Replacements in a nanobody directed at an Alteromonadales orphan protein

The target was an orphan protein from Alteromonadales.

Target sequence: METTEITKAQLLALLTSWKLGEIDAEALQNWMVTHYDPPEVKIGTGEAEWTQEAMNIVMNEYEIAKIAKFRLDNAQYAIDFVNCIESNFNQTKHLFIQDGFSD

Starting nanobody binder, numbered sequentially: EVQLVESGGGLVQPGGSLRLSCAASGFIVIVYDMSWVRQAPGKGLEWVATISEGGDSTDYVDSVKGRFTISRDNAKKSLYLQMNSLRAEDTAVYYCAAAVNPSRIRDGDFHYRGQGTLVTVSS

Computed backbone of the complex, before any changes:
């Protein structure tokens, strides 16, 4: 049995690596595909409910979107959303969803 | 423990009505667009209807427009589908589903999906 969880710090480190060009979009998506598996892989254990929700959304969206649509120039929107609090959750979510991906 | 639990399916004659319910828990349901999708025997998933996170925008597949009404009650974390003037072609397992990106809902790309409730329309 493989017991795994993804922490906020792990996700932020991965997103930062992509933002800095240390990994490409394919590597980003492969990581998401490998690790986004709730409830078997727990996401953000111990974080506020809003942070857990943001992490789930970010990981799922990068897992399922076409990599050609990932916008590296706006990688910071994913990072900001993972760092959200309740009061800015919807604002940071909408920026990530609207502008983190091209049409 | 995300859960989407559908109920209200059953056997109904053509022209009849049913109201489906979906109870959501284990996630912040109010920040998701919610949808009903269905799967007829031996077929793939078909999108039926979507309602926006605020409840102010709805959309339907053409074959159900004027017959089905999607609604949500965010205080109760619930999604509903009122189905009127049912036809044999509406026979399917109906699933409640959640997504954040409306552009991908019709492609069957949902964040969460329930276990489904069976609707059978037969004489």

All structures and changes in binding were predicted by computation, and none was measured experimentally.

1. The I30R+S103R variant was set against the starting design, and its predicted binding was superior. Neither I30 in the binder's CDR1 loop nor S103 in CDR3 had made a steady contact, whereas R30 formed a salt bridge with target E86 and R103 lay against target D103 and formed another. Long, positive side chains probably helped by reaching acidic groups that the shorter ones could not, although their contributions were not separated. Both replacements were carried forward.

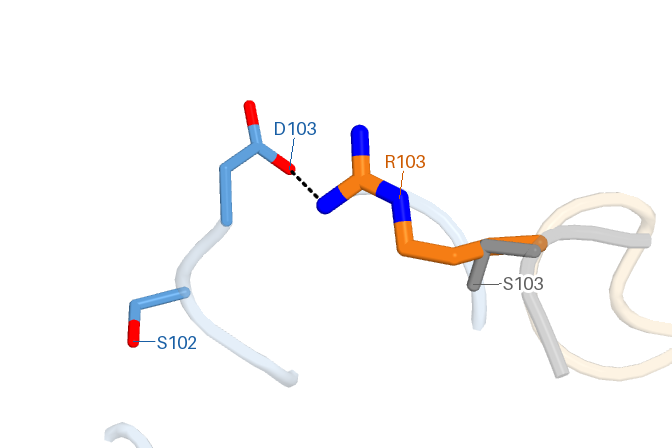
Binder S103R beside target S102 and D103, with the old side chain in gray, the new one in orange and target residues in blue. Here and below, any dashes link polar atoms that lie close in one sampled model; some don't hold up in repeat predictions, and the text doesn't count them.

2. The R30G+I105L variant was assessed next, and its computed binding was weaker than that of the best design so far. Glycine at binder position 30 gave up the salt bridge to target E86, while position 105 in CDR3 made no steady contact as either residue. Binder R104 gained packing against target E61, but losing a side chain that reached the target from position 30 probably mattered more. The pair was discarded.

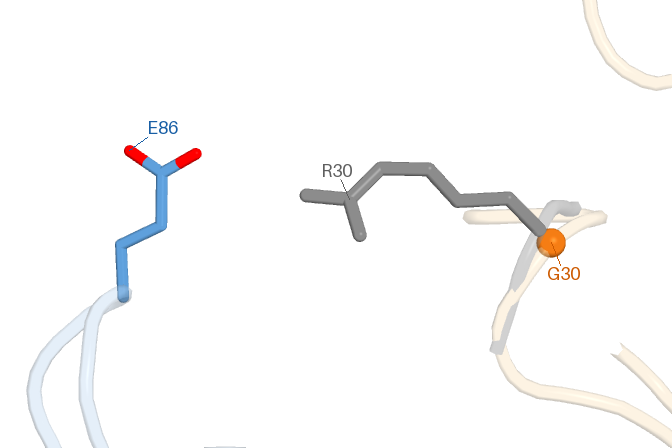
Binder R30G with target E86.

3. What S57T+I105L+D109L produced was tighter predicted binding. Binder positions 57 in CDR2 and 105 in CDR3 had no lasting contact before or after, and position 109 in CDR3 only grazed target I64 in both forms. The gains appeared nearby, where binder H111 settled against target E61 and binder Y112 formed a hydrogen bond to target Y36. Removing a negative charge near an acidic surface may have helped CDR3 to seat, but no single replacement could be credited. All three were kept.

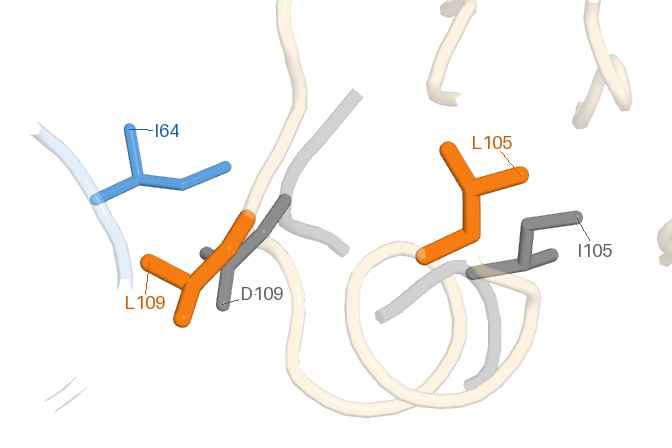
Binder D109L and I105L with target I64.

4. The A99G form of the binder was predicted to grip the target more tightly. This CDR3 position had no steady target contact as alanine or glycine, and binder N101 lost its packing against target I97, so the contacts did not explain the gain. Glycine permits backbone angles that alanine disfavors and may have eased the loop's conformation. The variant became the best design so far.

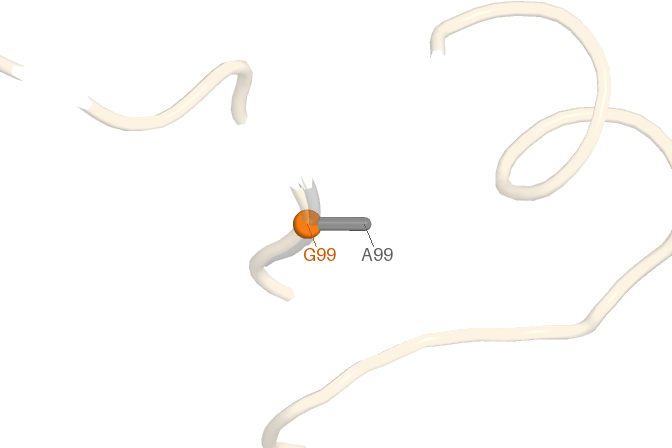
Binder A99G, with no target residue near enough to be drawn.

5. When F27Q+R30M+F110L was compared with the best design so far, its predicted binding was far inferior. In the binder's CDR1, F27 had brushed target E53, and R30 by this stage rested against target W50. Binder F110 in CDR3 had lightly touched target I64. The variant could not be placed reliably on the target, leaving its contacts unknown. Losing two aromatic rings may have disturbed the loops, and the replacements were dropped.

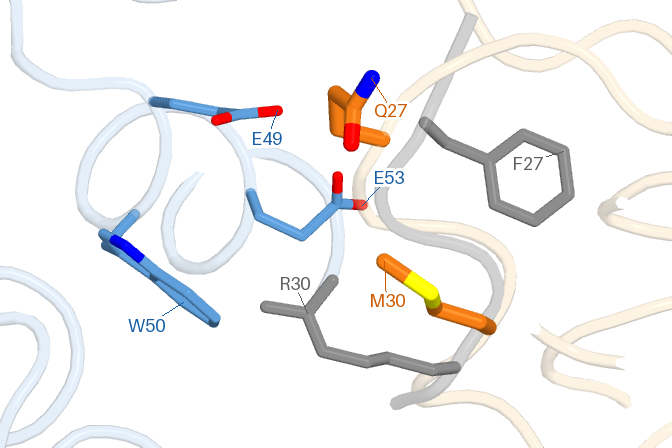
Binder F27Q and R30M, laid onto the earlier design's pose, with target E49, W50 and E53.

6. For F27A+I28V, modelled binding was much weaker than that of the best design so far. Binder I28 had nestled against target E49, W50 and E53, with a backbone hydrogen bond to the last. No dependable binding arrangement emerged for the variant, which was set aside. Shrinking two adjacent hydrophobic residues could have cost CDR1 both its shape and its fit to this target helix.

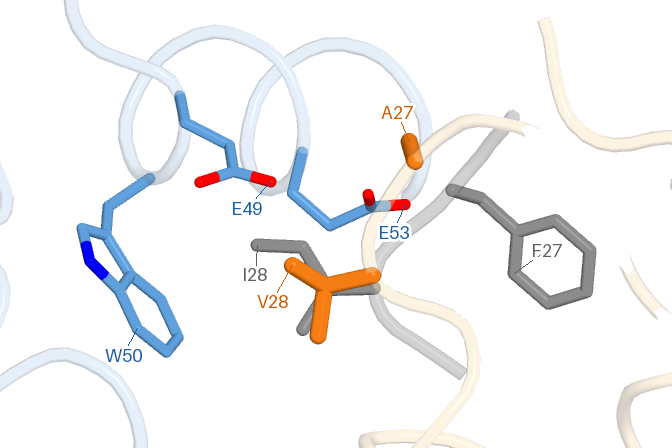
Binder I28V and F27A, overlaid on the earlier pose, with target E49, W50 and E53.

7. I28L+R104S+F110Y produced much weaker predicted binding. Binder L28 kept the packing partners of isoleucine but lost the backbone hydrogen bond to target E53. In CDR3, R104 had formed a salt bridge with target E61 and lain along target I64 and A65, and serine did neither. Binder Y110 skimmed target N60 instead of I64, the binder shifted, and its Y112 lost the hydrogen bond to target Y36. These combined losses plausibly explained the decline, and nothing was retained.

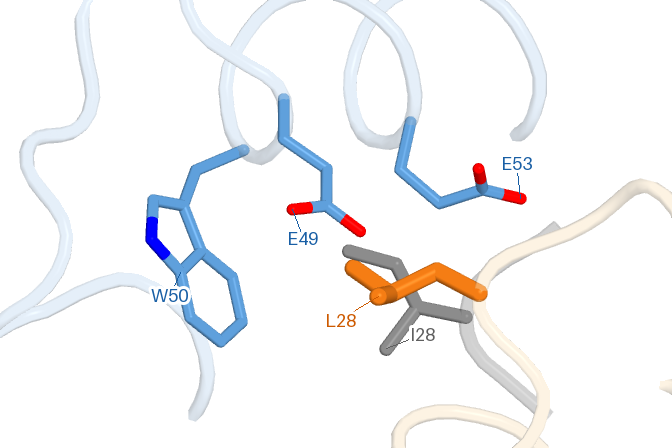
Binder I28L with target E49, W50 and E53.

8. The V31D+N101K+L109Y form was expected to grip the target far less tightly. Binder V31 in CDR1 had sat against target F89 and made a backbone hydrogen bond to target K93. In CDR3, N101 had made marginal contact with target E61 and I97, as had L109 with target I64. The variant's position on the target was uncertain, and it was not kept. A charged aspartate beside a nonpolar ring was one possible cause.

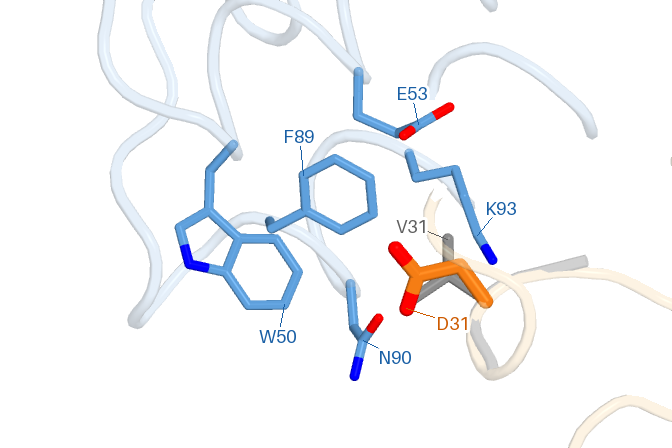
Binder V31D, superimposed on the earlier pose, with target W50, E53, F89, N90 and K93.

9. The F27G+R103E+R104H variant was set against the best design so far, and its computed binding was greatly inferior. Binder H104 kept none of the arginine's contacts with target E61, I64 and A65, and binder E103 lost what had become a faint contact with target D103. Binder position 27 grazed target E61 instead of E53, while binder V100 and H111 ceased to pack against target E61. A less positive CDR3 probably suited this acidic region poorly, although glycine in CDR1 may also have contributed. The variant was discarded.

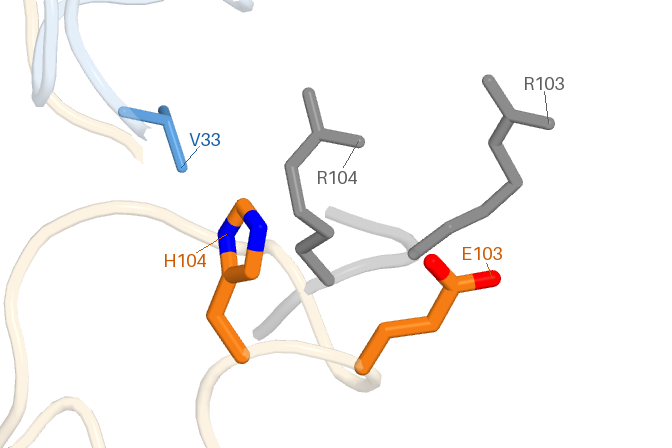
Binder R104H and R103E with target V33, the old binder being laid onto the new pose.

10. F27A+R104Y+Y112E was assessed, and its predicted binding was far weaker than that of the best design so far. It removed the binder's F27 ring along with the side chains that had paired with target E61 and hydrogen-bonded to target Y36. No trustworthy complex was obtained, and the loss could not be apportioned, though tyrosine lacks the charge that the R104 salt bridge required. None of the three was carried forward.

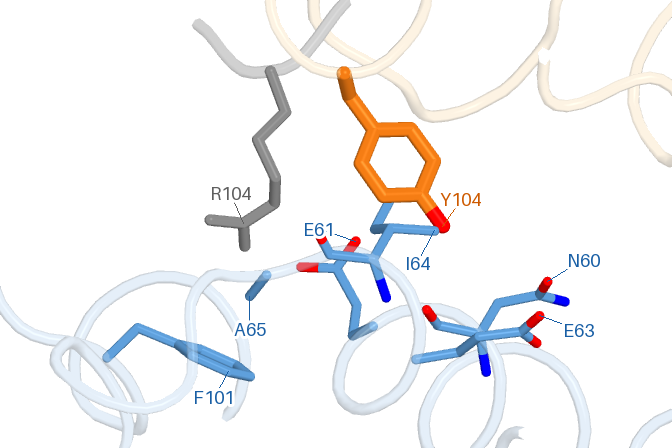
Binder R104Y, laid onto the earlier pose, with target residues including E61, I64 and A65.

11. What L109W+F110N produced was a large drop in modelled binding. Tryptophan at binder position 109 turned a glancing contact with target I64 into packing, while position 110 lost its slight contact there. Binder V31 and N101 gained packing against target W50 and I97, respectively. However, binder H111 lost its hydrogen bond and packing with target E61, and binder Y112 its hydrogen bond to target Y36. The added packing apparently did not compensate for disrupting the end of CDR3, and the pair was dropped.

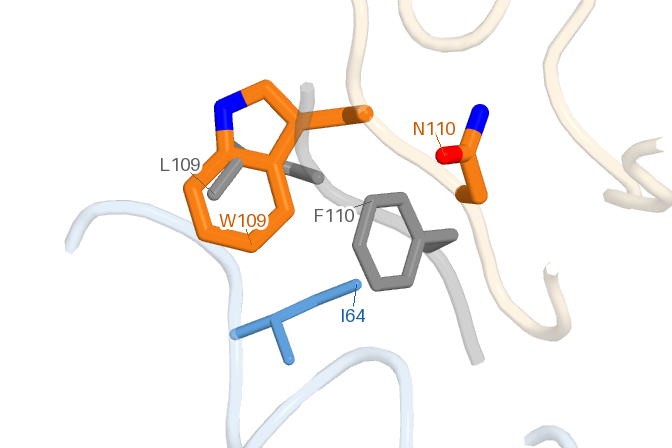
Binder L109W and F110N with target I64.

12. The R30Y form of the binder was predicted to grip the target about as tightly as the best design so far. Tyrosine rested against target W50, just as arginine had. This suggested that, in this design, a large side chain at the CDR1 site could serve without a positive charge. Binder R30 was retained.

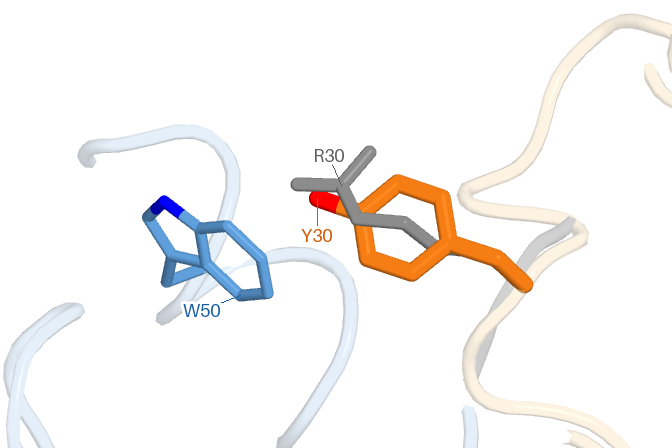
Binder R30Y with target W50.

13. Compared with the best design so far, I28Y+V31Y showed far inferior predicted binding. Binder Y28 kept its contacts with target E49 and E53 but lost target W50. Binder Y31 preserved the valine's contacts, added packing against target E49 and E53, and hydrogen-bonded to the former. The binder moved, with its R30 gaining a salt bridge to target E49, its N101 meeting target I97 and its R104 leaving target A65. Despite the new contacts, two bulky rings probably pushed CDR1 out of a better fit. The variant was not kept.

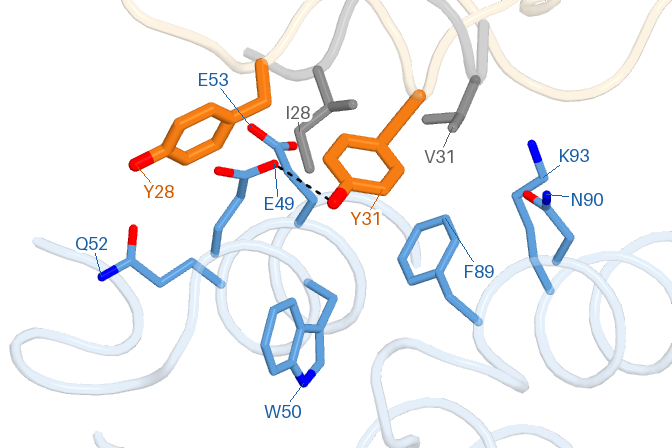
Binder V31Y and I28Y with target residues including E49, W50, E53, F89 and K93.

14. For I28Y+V31M, computed binding was much weaker than that of the best design so far. The binder's compact, branched I28 and V31 had fitted against target W50 and F89, respectively, whereas the variant had no reliable placement. Crowding by larger side chains was a plausible explanation, although neither replacement was tested alone. Both were discarded.

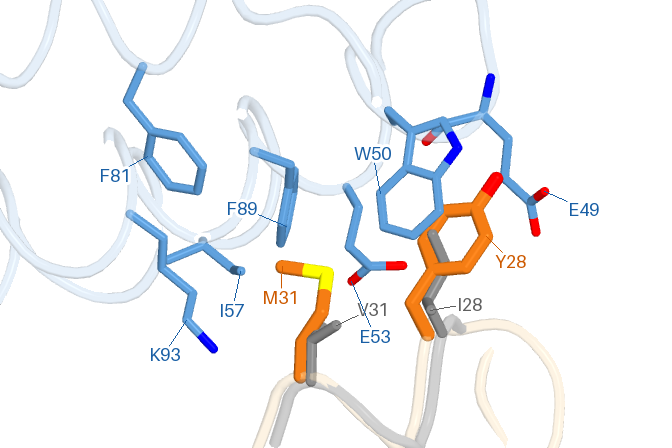
Binder I28Y and V31M, overlaid on the earlier pose, with target residues including E49, W50, E53 and F89.

15. F27R+I28S+H111Q produced far weaker predicted binding. It made two hydrophobic CDR1 residues polar and removed the CDR3 histidine that had lain against target I57, N60 and E61 and hydrogen-bonded to the last. Both loops may have lost their hold, but the modelled complex was too uncertain to show this. The variant was set aside.

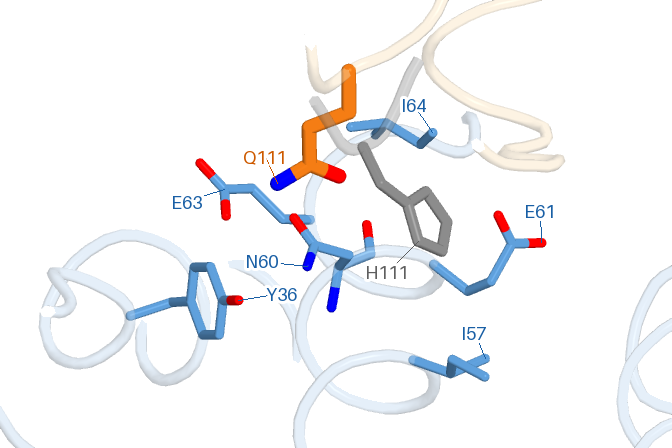
Binder H111Q, superimposed on the earlier pose, with target residues including Y36, I57, N60 and E61.

16. The F27S form was predicted to grip the target much less tightly. Binder F27 had only brushed target E53, yet this replacement alone left the binder without a dependable position, and it was dropped. Direct contacts did not explain so large an effect. The ring may instead have supported the shape of CDR1, consistent with the large predicted losses in every other variant that replaced it.

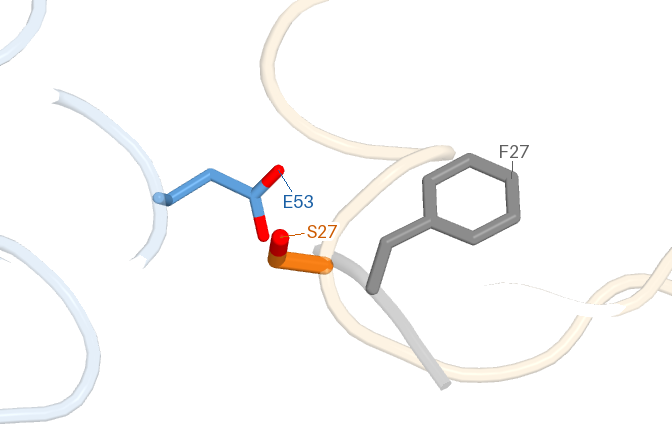
Binder F27S, laid onto the earlier pose, with target E53.

The best design overall was variant 4, which carried I30R+S57T+A99G+S103R+I105L+D109L. Its predicted binding was far better than that of the starting design, and its interface was modelled with confidence.

Final sequence: EVQLVESGGGLVQPGGSLRLSCAASGFIVRVYDMSWVRQAPGKGLEWVATISEGGDTTDYVDSVKGRFTISRDNAKKSLYLQMNSLRAEDTAVYYCAAGVNPRRLRDGLFHYRGQGTLVTVSS

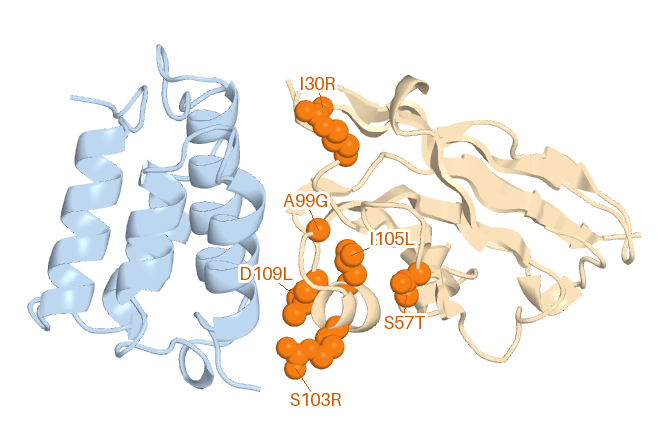
The final complex, with the target in pale blue, the binder in pale orange and side chains that differ from the start as orange spheres.

In the binder's CDR1, the predictions favored compact hydrophobic residues, with I28 against target E49, W50 and E53 and V31 against target F89, each also making a backbone hydrogen bond. Binder Y32 supplied an aromatic ring against target I57 and a hydrogen bond to target E53, and position 30 accepted arginine or tyrosine beside target W50. In CDR2, the binder's own acidic E53 paired with target K93.

In CDR3, the favored arrangement placed nonpolar V100 against target I57, E61 and I97, and the long, positive R104 across target E61, I64 and A65. Rings capable of hydrogen bonding completed it, with binder H111 at target E61 and binder Y112 at target Y36. Phenylalanine at binder position 27 and glycine at 99 were preferred despite little or no target contact. The predictions argued against losing F27 and, on evidence from combined replacements only, against resizing or adding polarity to binder I28 and V31, removing the charge of R104, or disturbing F110 through Y112.